Q: What is the target, and where does the antibody sit?

A: It is guanylate kinase from Enterococcus, possibly just one domain of it. The site spans a helix rich in charged residues, strands bearing tyrosines and acids, and nearby loops.

Q: Here is the target sequence: MNHCYLFIGPSGSGKTSLAEKAFAPEQKVISYTTRPPREGEEHGRDYYFISKKKFKQMVNDDQFAEYDVYDEEFYGIAKSTLREALTAGNCYDPITTTGFINLHRIFGDQMVPIWINISQETMIARLEKRATPEELERRLAIFQEDVESLERLKKFPNLIIINGEATLEEMLLQLRQALD

And here is the starting antibody Fv: VH: QVQLLESGGKLVKPGGSLRLSCAASGFTVDKSALIWIRQAPGKGLEWISYIMVITQLEIYADSLMGRFTISRDNAKNSLYLQMNSLRTEDTAVYYCARGTLIRHRDGGAAIIIDHWGQGTLVTVSS VL: DIVMTQSPLSLPVTPGEPASISCRSSQSLLDSDGDLLLEWYLQKPGQSPQLLIYLVSLRASGVPDRFSGSGSGTDFTLKISRVEAEDAGVYYCMQVLVYPSTFGGGTKVEIK

Folding the sequences together gives this model.
């Protein structure tokens, strides 16, 4: 049975670096967005860039497994994209806790949540020495919000927790062992 | 529904003291950044004081020269500004405000001021 | 302190025409994550200020898309593509990079 590994660690945990080291680029689930591509982004690699009209049509046709709105732009994962990825093999995506819950509602235990566990002290130690008090406050607020979402993930028995205090190579070993 | 209601503004003589209150509803003051901002008559906005939500640091504009103290009372869900050694240039409408973390999916985060009270007028005159 | 300089100080505008407000900071507003920490607020007559734009260009919830923000480094612009009567008021930029947070001096937009 193929799985989608969903990386949900707090910001600054190294979750993206770990995911990219553990999986080939073609294993990433590609989301849809209505925002225009930024410099260096490519359609079908970074996102499927579509119009708001097309996105809303896909919503009306029930084509998204998960979607959300940020600053009047839409983001979503199509059901067909995820089914095709799972048919081809294991896949991965960085995602929010809410996004995972929505995907799990449709695809069940094929959706595997991964949390990179780091302490607040470690997150602070990884900050640049010259962080202003306002920057520190903002980053701490982001971290605390992310950690609070972990309680919603603990309800899922297939949750994988990786020790983020370790090096990237040690985290990769932990992840590979958990996938066995 | 989030609301902030300032009170305590009145006429005070130079050198006097005054305590402003801000009653909050629809959220808890211990989970938000809390801010005092003032606006002298016919003038612009001046940030004066802030309580950080995570670090609990109390920050003041240098122009206050240590004369003001921000505080909160979690039991009463209220924010306070104790103003001492008042001067005529402290005449202003004083707003309390809530700072909130806002995040964008593609990165980027900022503390914004998402709610302001209606303000309370402090007049410092002989 | 970071000094925020707005221009113009007063901006009379005919309804339906565009408006542009400039804000300049005395130092870069770029944080260590590469985000520019510049916000725009509107104070309508007799009201408390309200957020329009955060992170230079992102509209707050409920803000019409005729409002747009742009800028880089130290130079920032708020544009209103077609001014409406309800847009009258004083516009403030604010930096939130370092304490004390500082406002620009304001730009009064007047209709007609």
């Amino acid at each position: 049975m193929n799985h989608c590994y969903l990386f949900i660690g707090p910001s600054g945990s190294g979750k993206t670096s770990l995911a990219e080291k553990a999986f080939a680029p073609e294993q990433k689930v590609i989301s849809y967005t209505t925002r225009p591509p930024r410099e260096g982004e490519e359609h079908g690699r970074d996102y499927y860039f579509i119009s708001k009209k097309k996105f809303k049509q896909m919503v009306n046709d029930d084509q998204f497994a998960e979607y959300d709105v940020y600053d009047e732009e839409f983001y979503g994962i199509a059901k067909s994209t995820l089914r095709e990825a799972l048919t081809a093999g294991n896949c991965y995506d960085p995602i929010t806790t809410t996004g995972f819950i929505n995907l799990h509602r449709i695809f069940g235990d094929q959706m595997v949540p991964i949390w990179i566990n780091i302490s607040q002290e470690t997150m602070i130690a990884r900050l640049e020495k010259r962080a202003t008090p306002e920057e520190l406050e903002r980053r701490l607020a982001i971290f605390q919000e992310d950690v609070e979402s972990l309680e919603r993930l603990k309800k899922f028995p297939n949750l994988i927790i990786i020790n983020g205090e370790a090096t990237l190579e040690e985290m990769l070993l932990q992840l590979r062992q958990a996938l066995d | 529904q989030v609301q902030l209601l300032e009170s305590g503004g009145k006429l005070v003589k130079p050198g006097g003291s005054l305590r402003l209150s801000c009653a909050a509803s629809g959220f808890t003051v211990d989970k938000s950044a809390l801010i005092w901002i003032r606006q002298a008559p016919g003038k612009g906005l001046e940030w004066i004081s802030y309580i950080m939500v995570i670090t609990q640091l109390e920050i003041y504009a240098d122009s206050l020269m240590g004369r003001f103290t921000i505080s909160r009372d979690n039991a009463k869900n209220s924010l306070y500004l104790q103003m001492n050694s008042l001067r005529t240039e402290d005449t202003a409408v004083y707003y309390c405000a809530r700072g909130t973390l806002i995040r964008h999916r593609d990165g980027g985060a900022a503390i914004i001021i998402d709610h302001w009270g209606q303000g309370t007028l402090v007049t410092v005159s002989s | 302190d970071i000094v925020m300089t707005q221009s113009p100080l007063s901006l009379p505008v005919t309804p339906g025409e565009p408006a542009s407000i400039s804000c300049r900071s005395s130092q870069s507003l770029l944080d260590s994550d590469g985000d520019l920490l510049l916000e725009w607020y509107l104070q309508k007559p007799g009201q408390s200020p309200q957020l329009l734009i955060y992170l230079v260009s992102l509209r707050a919830s409920g803000v019409p898309d005729r409002f747009s923000g742009s800028g880089s480094g130290t130079d920032f612009t708020l544009k209103i593509s077609r001014v409406e009567a309800e847009d009258a008021g004083v516009y403030y930029c604010m930096q939130v990079l370092v304490y004390p947070s500082t406002f620009g001096g304001g730009t009064k937009v007047e209709i007609k």

How should I read your answers?

A: All structures and binding effects here are computed, not measured. H: and L: mark the antibody's heavy and light chains, each numbered sequentially; unprefixed residues are the target's. Each variant is built on and compared with the current lead, initially the starting design.

Q: What does L:L37Y/L:Y99H do? L:L37 grazes R138, and L:Y99 rests against E134.

A: It is predicted to diminish binding, so the starting design stays. No reliable pose emerges, leaving the cause unclear.

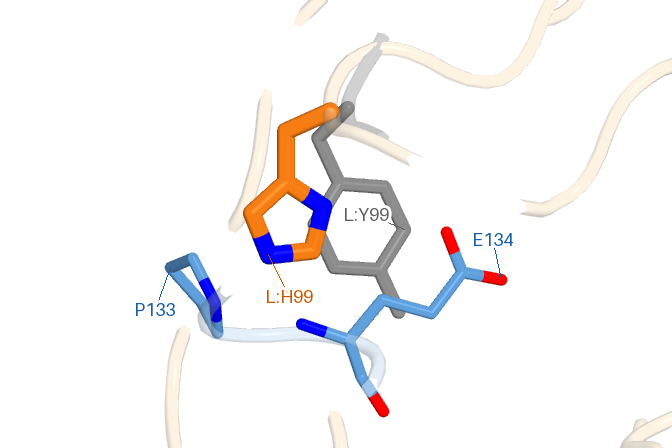
L:Y99H overlaid on the starting pose near P133 and E134, with old side chains gray, new ones orange and target residues blue in all close-ups. The close-ups each come from a single predicted structure, whose polar contacts are dashed; the text follows the consensus of the predictions, so the two can differ.

Q: And H:M52I/H:T55V/L:S32R? H:M52 lies against P133 and E137, H:T55 hydrogen-bonds to E137, and L:S32 to E135 and R139.

A: This is expected to be a much weaker binder, with no dependable pose. Losing two hydrogen-bonding hydroxyls may matter, as may putting arginine near R139.

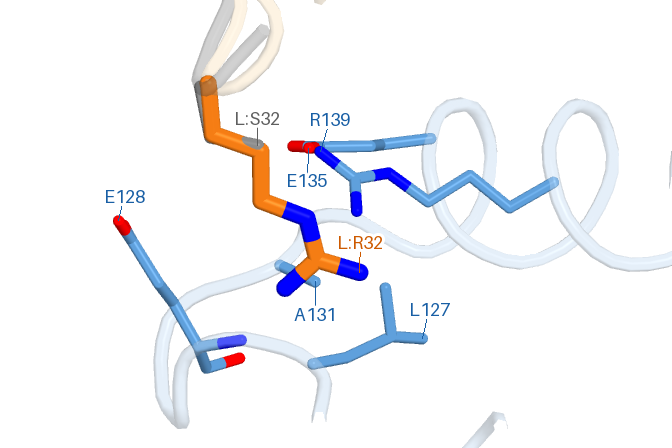
L:S32R overlaid on the starting pose near E135 and R139.

Q: In H:H104F/L:L58K, the original histidine leans on Y70 and the leucine brushes D71. What happens?

A: The pair is predicted to boost binding and becomes the current lead. The pose shifts, and L:K58 forms salt bridges with D71 and E73 and a hydrogen bond to D71's backbone. H:F104 makes only light contacts. Lysine plausibly suits this acidic patch, though neither mutation appears alone.

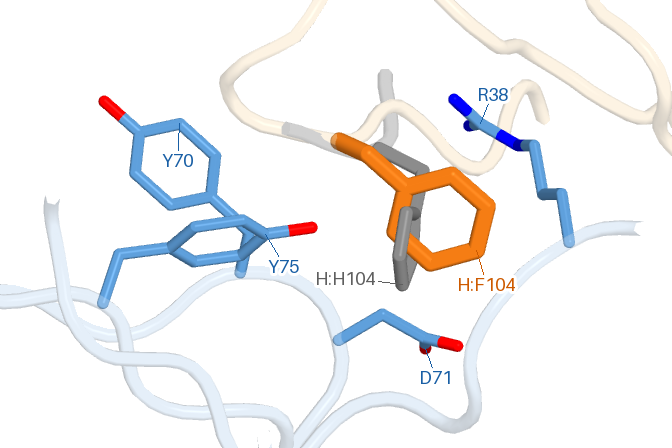
H:H104F among R38, Y70, D71 and Y75.

Q: What about H:A109G? The alanine now sits against R138 and hydrogen-bonds to it through the backbone.

A: Removing the methyl group is predicted to strengthen binding, and the mutation is carried forward. Glycine only skims R138, so contacts don't explain the gain. It may let the heavy chain's CDR3 loop settle more comfortably.

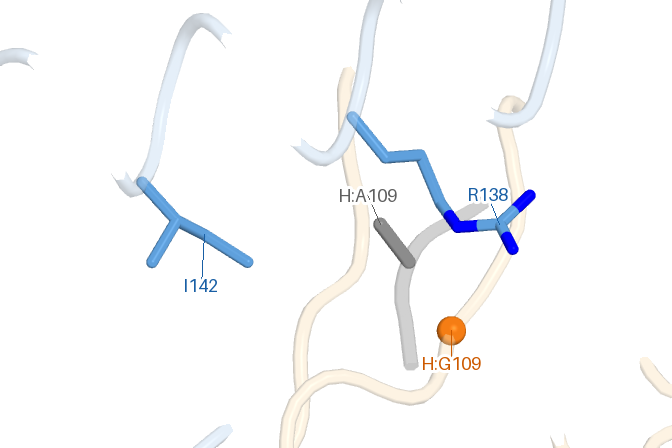
H:A109G beside R138 and I142.

Q: How does H:M52I/H:G99Q/L:D33E fare? H:M52 contacts P133 and E137, H:G99 has no steady partner, and L:D33 pairs with R138 and R139, close to the like-charged E135.

A: It is predicted to weaken binding sharply and is dropped. H:I52 loses P133, H:Q99 finds no stable contact, and L:E33 bridges only to R139. Branched isoleucine may fit poorly, or glutamine may crowd the loop's base, but the effects can't be separated.

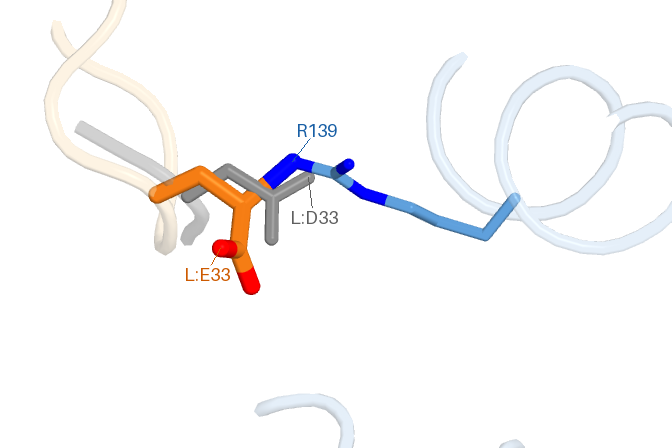
L:D33E near R139, with the old binder overlaid on the new pose.

Q: Consider H:I54L/H:T55I/L:D35Y. H:I54 nestles against L140, A141 and Q144, H:T55 against L136 and L140, and L:D35 forms a salt bridge with R38.

A: Expect a weaker binder, so the current lead holds. Both new heavy-chain residues keep contact with the helix, but L:Y35 has no lasting partner. The missing bridge to R38 is a plausible cost.

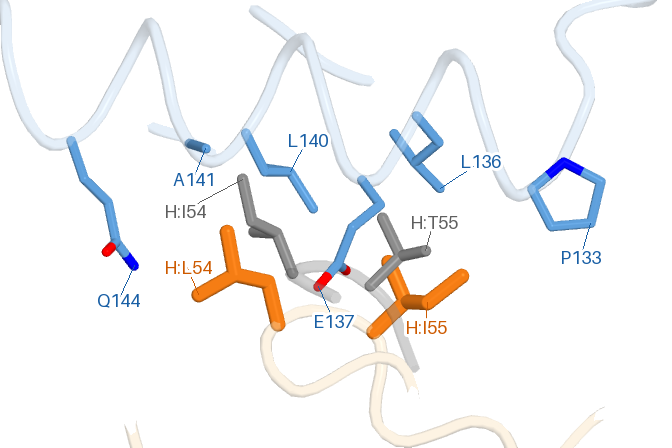
H:I54L/H:T55I against P133, L136, E137, L140, A141 and Q144.

Q: What of H:V53A/L:L36T/L:Y99R? H:V53's backbone hydrogen-bonds to E137, L:L36 has no regular contact, and L:Y99 lies on P133 and E134.

A: Together they are predicted to diminish binding greatly and are set aside. H:A53 keeps the backbone bond, while L:R99 contacts T132 and the like-charged R130. The pose moves, and H:D106 loses its salt bridges to R35 and R38, which may account for the drop.

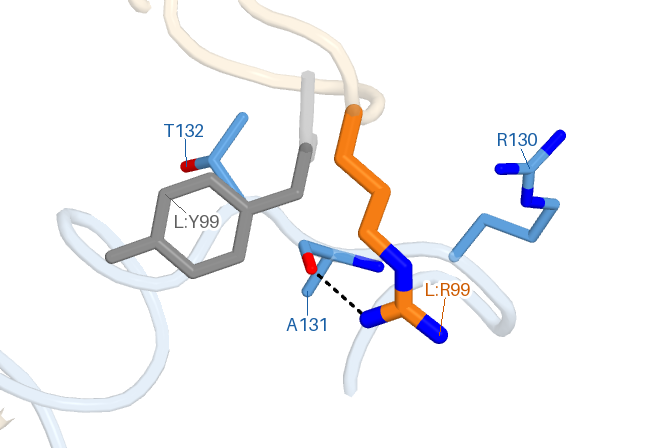
L:Y99R near R130, A131 and T132, with the old binder overlaid on the new pose.

Q: And H:R105P alone? The arginine pairs with E66 and lies against Y70 and Y75.

A: A far weaker binder is expected, and arginine stays. Proline still touches both tyrosines but cannot form the salt bridge. That suggests the charge matters, although proline also constrains the backbone.

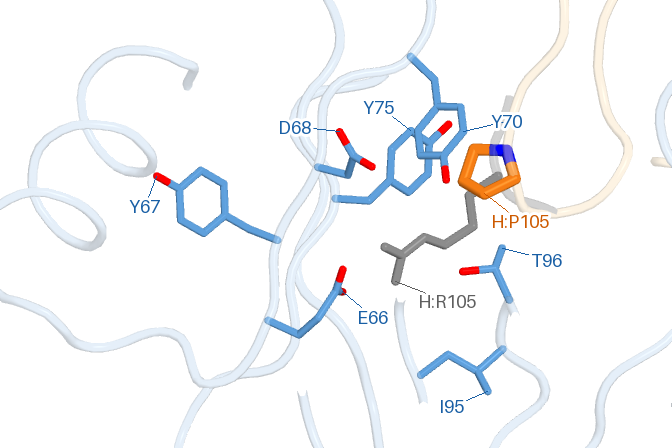
H:R105P near E66, Y70 and Y75.

Q: Does H:G99Q/H:R105P behave differently? It replaces that same arginine, plus the glycine that has no steady contact.

A: It too is predicted to weaken binding severely. H:Q99 just grazes E134, the E66 bridge is again absent, and in a shifted pose H:D106 loses its bridge to R35. Glutamine apparently offers no rescue.

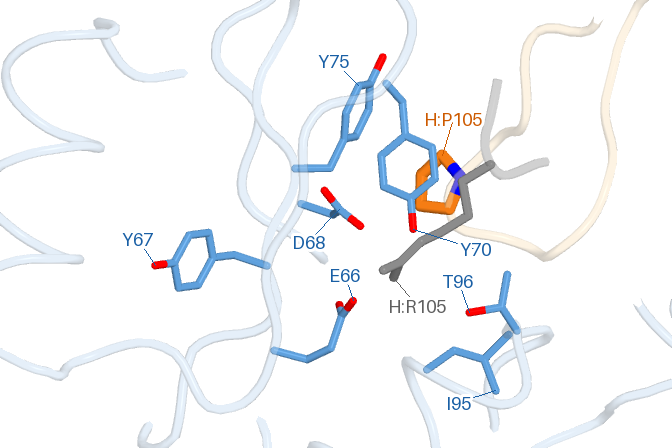
H:R105P in this variant, near E66, Y70 and Y75.

Q: What does L:L37Q do? In the current lead, this leucine has no consistent target contact.

A: Predicted binding is essentially unchanged, so the mutation isn't adopted. Glutamine only brushes R138, probably too lightly to matter.

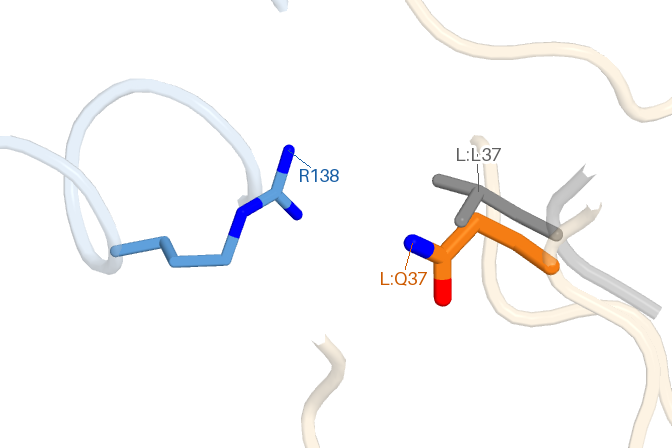
L:L37Q beside R138.

Q: How about L:D33G/L:L97A? L:D33 bridges to R138 and R139, and L:L97's backbone hydrogen-bonds to T132.

A: This pair is predicted to diminish binding substantially and is discarded. The salt bridges and the backbone bond disappear, leaving faint contacts with R139 and T132. Either loss could be responsible.

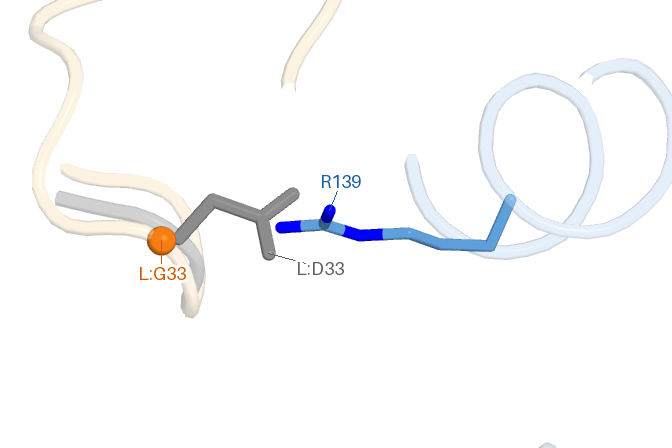
L:D33G near R139, with the old binder overlaid on the new pose.

Q: And L:L30V/L:D33E/L:L37Q? Neither leucine has a steady contact, while L:D33 pairs with R138 and R139 near E135.

A: This is expected to be a stronger binder, and it becomes the current lead. L:E33 lies along R139 and keeps that salt bridge, without the close approach to E135. L:V30 has no steady contact, and L:Q37 skims R138. Eased repulsion may help, but L:D33E also appears in a much weaker variant by prediction, and L:L37Q alone is neutral, so credit belongs to the combination.

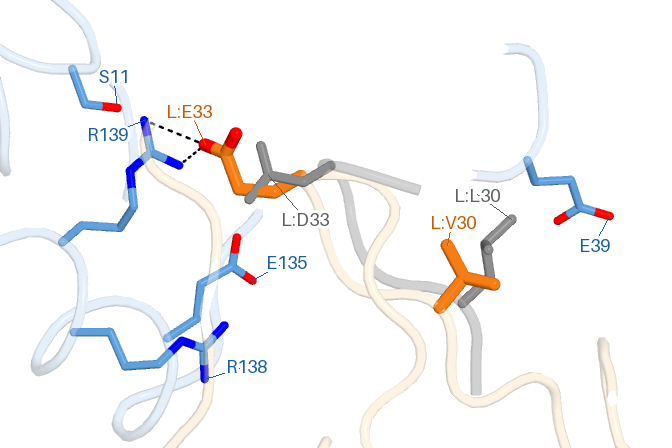
L:D33E/L:L30V with E135, R138 and R139 among the target residues shown.

Q: What happens with H:G109D/L:D31L? The glycine grazes R138, and L:D31 forms a salt bridge with it, also near E135.

A: The swap is predicted to weaken binding markedly and isn't kept. H:D109 bridges to R138 and contacts I142, while L:L31 makes only glancing contacts. Perhaps the new bridge cannot replace the old one, or H:109 tolerates side chains poorly.

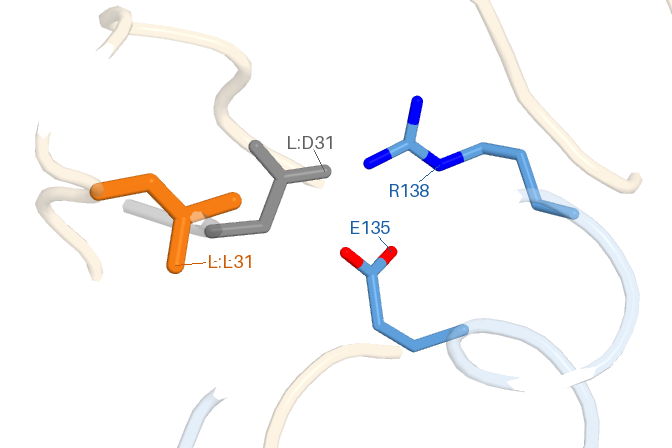
L:D31L near E135 and R138, with the old binder overlaid on the new pose.

Q: Take H:I54F/H:G108S. H:I54 fits against E137, L140, A141 and Q144, with a backbone bond to E137, and H:G108 brushes R38.

A: A considerably weaker binder is expected, so the current lead remains. With no trustworthy pose, crowding by the ring or reduced loop flexibility are only guesses.

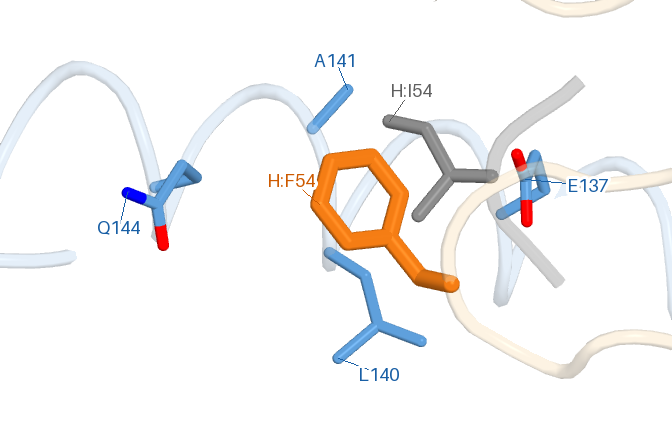
H:I54F beside E137, L140, A141 and Q144.

Q: And H:Y50M/H:R105Y/H:G109K? H:Y50 lightly touches E134 and H:G109 grazes R138, while H:R105 pairs with E66 and contacts Y70, Y75 and T96.

A: They are predicted to diminish binding steeply and are not retained. No convincing pose appears. Tyrosine cannot form the E66 salt bridge, and lysine could bring positive charge near R138; either might hurt.

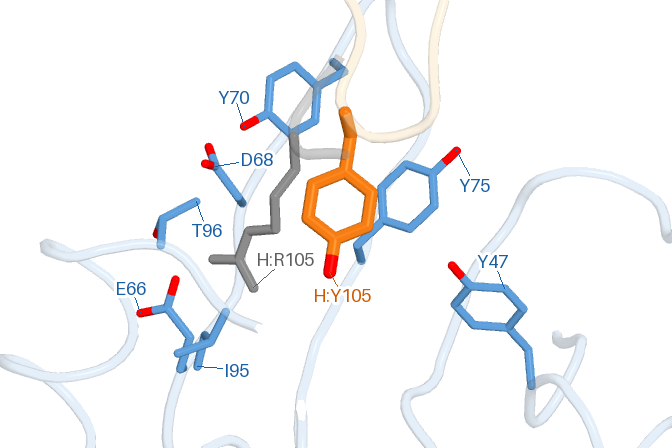
H:R105Y near E66, Y70, Y75 and T96.

Q: Which design is best overall?

A: The one carrying H:H104F/H:A109G/L:L30V/L:D33E/L:L37Q/L:L58K. It is expected to be a much stronger binder than the start, with moderate confidence in the modelled interface.

Its sequence is: VH: QVQLLESGGKLVKPGGSLRLSCAASGFTVDKSALIWIRQAPGKGLEWISYIMVITQLEIYADSLMGRFTISRDNAKNSLYLQMNSLRTEDTAVYYCARGTLIRFRDGGGAIIIDHWGQGTLVTVSS VL: DIVMTQSPLSLPVTPGEPASISCRSSQSLVDSEGDLQLEWYLQKPGQSPQLLIYLVSKRASGVPDRFSGSGSGTDFTLKISRVEAEDAGVYYCMQVLVYPSTFGGGTKVEIK

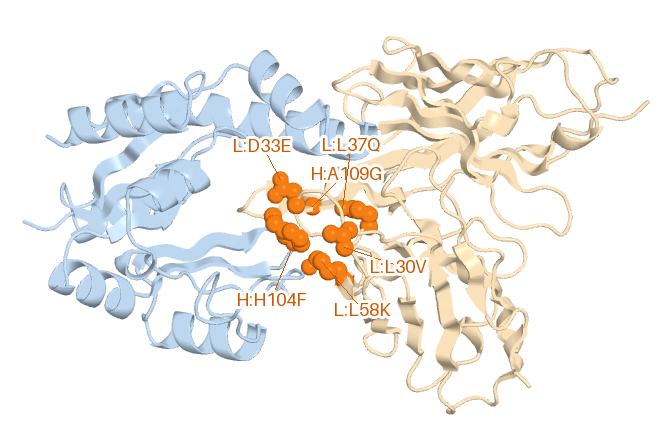
The final complex, with the target pale blue, the binder pale orange and side chains that differ from the start as orange spheres.

Q: So what does this target want from a binder?

A: The predictions favor charges matched to each patch. Acids at L:31 and L:33 meet R138 and R139, while those at L:35 and H:106 meet R38, with H:106 also reaching R35. H:R105 pairs with E66 beside the tyrosines, H:R103 with E145 and D146, and L:K58 with D71 and E73. Along the helix, H:M52 and H:I54 supply nonpolar packing, the H:53 and H:54 backbones bond to E137, and L:S32's hydroxyl bonds to E135.

The single mutations favor glycine over alanine at H:109 and arginine over proline at H:105. More tentatively, since the evidence comes from combined mutations, the predictions argue against removing the light chain's acids, replacing H:M52, H:I54 or L:Y99, or adding positive charge near R130, R138 or R139.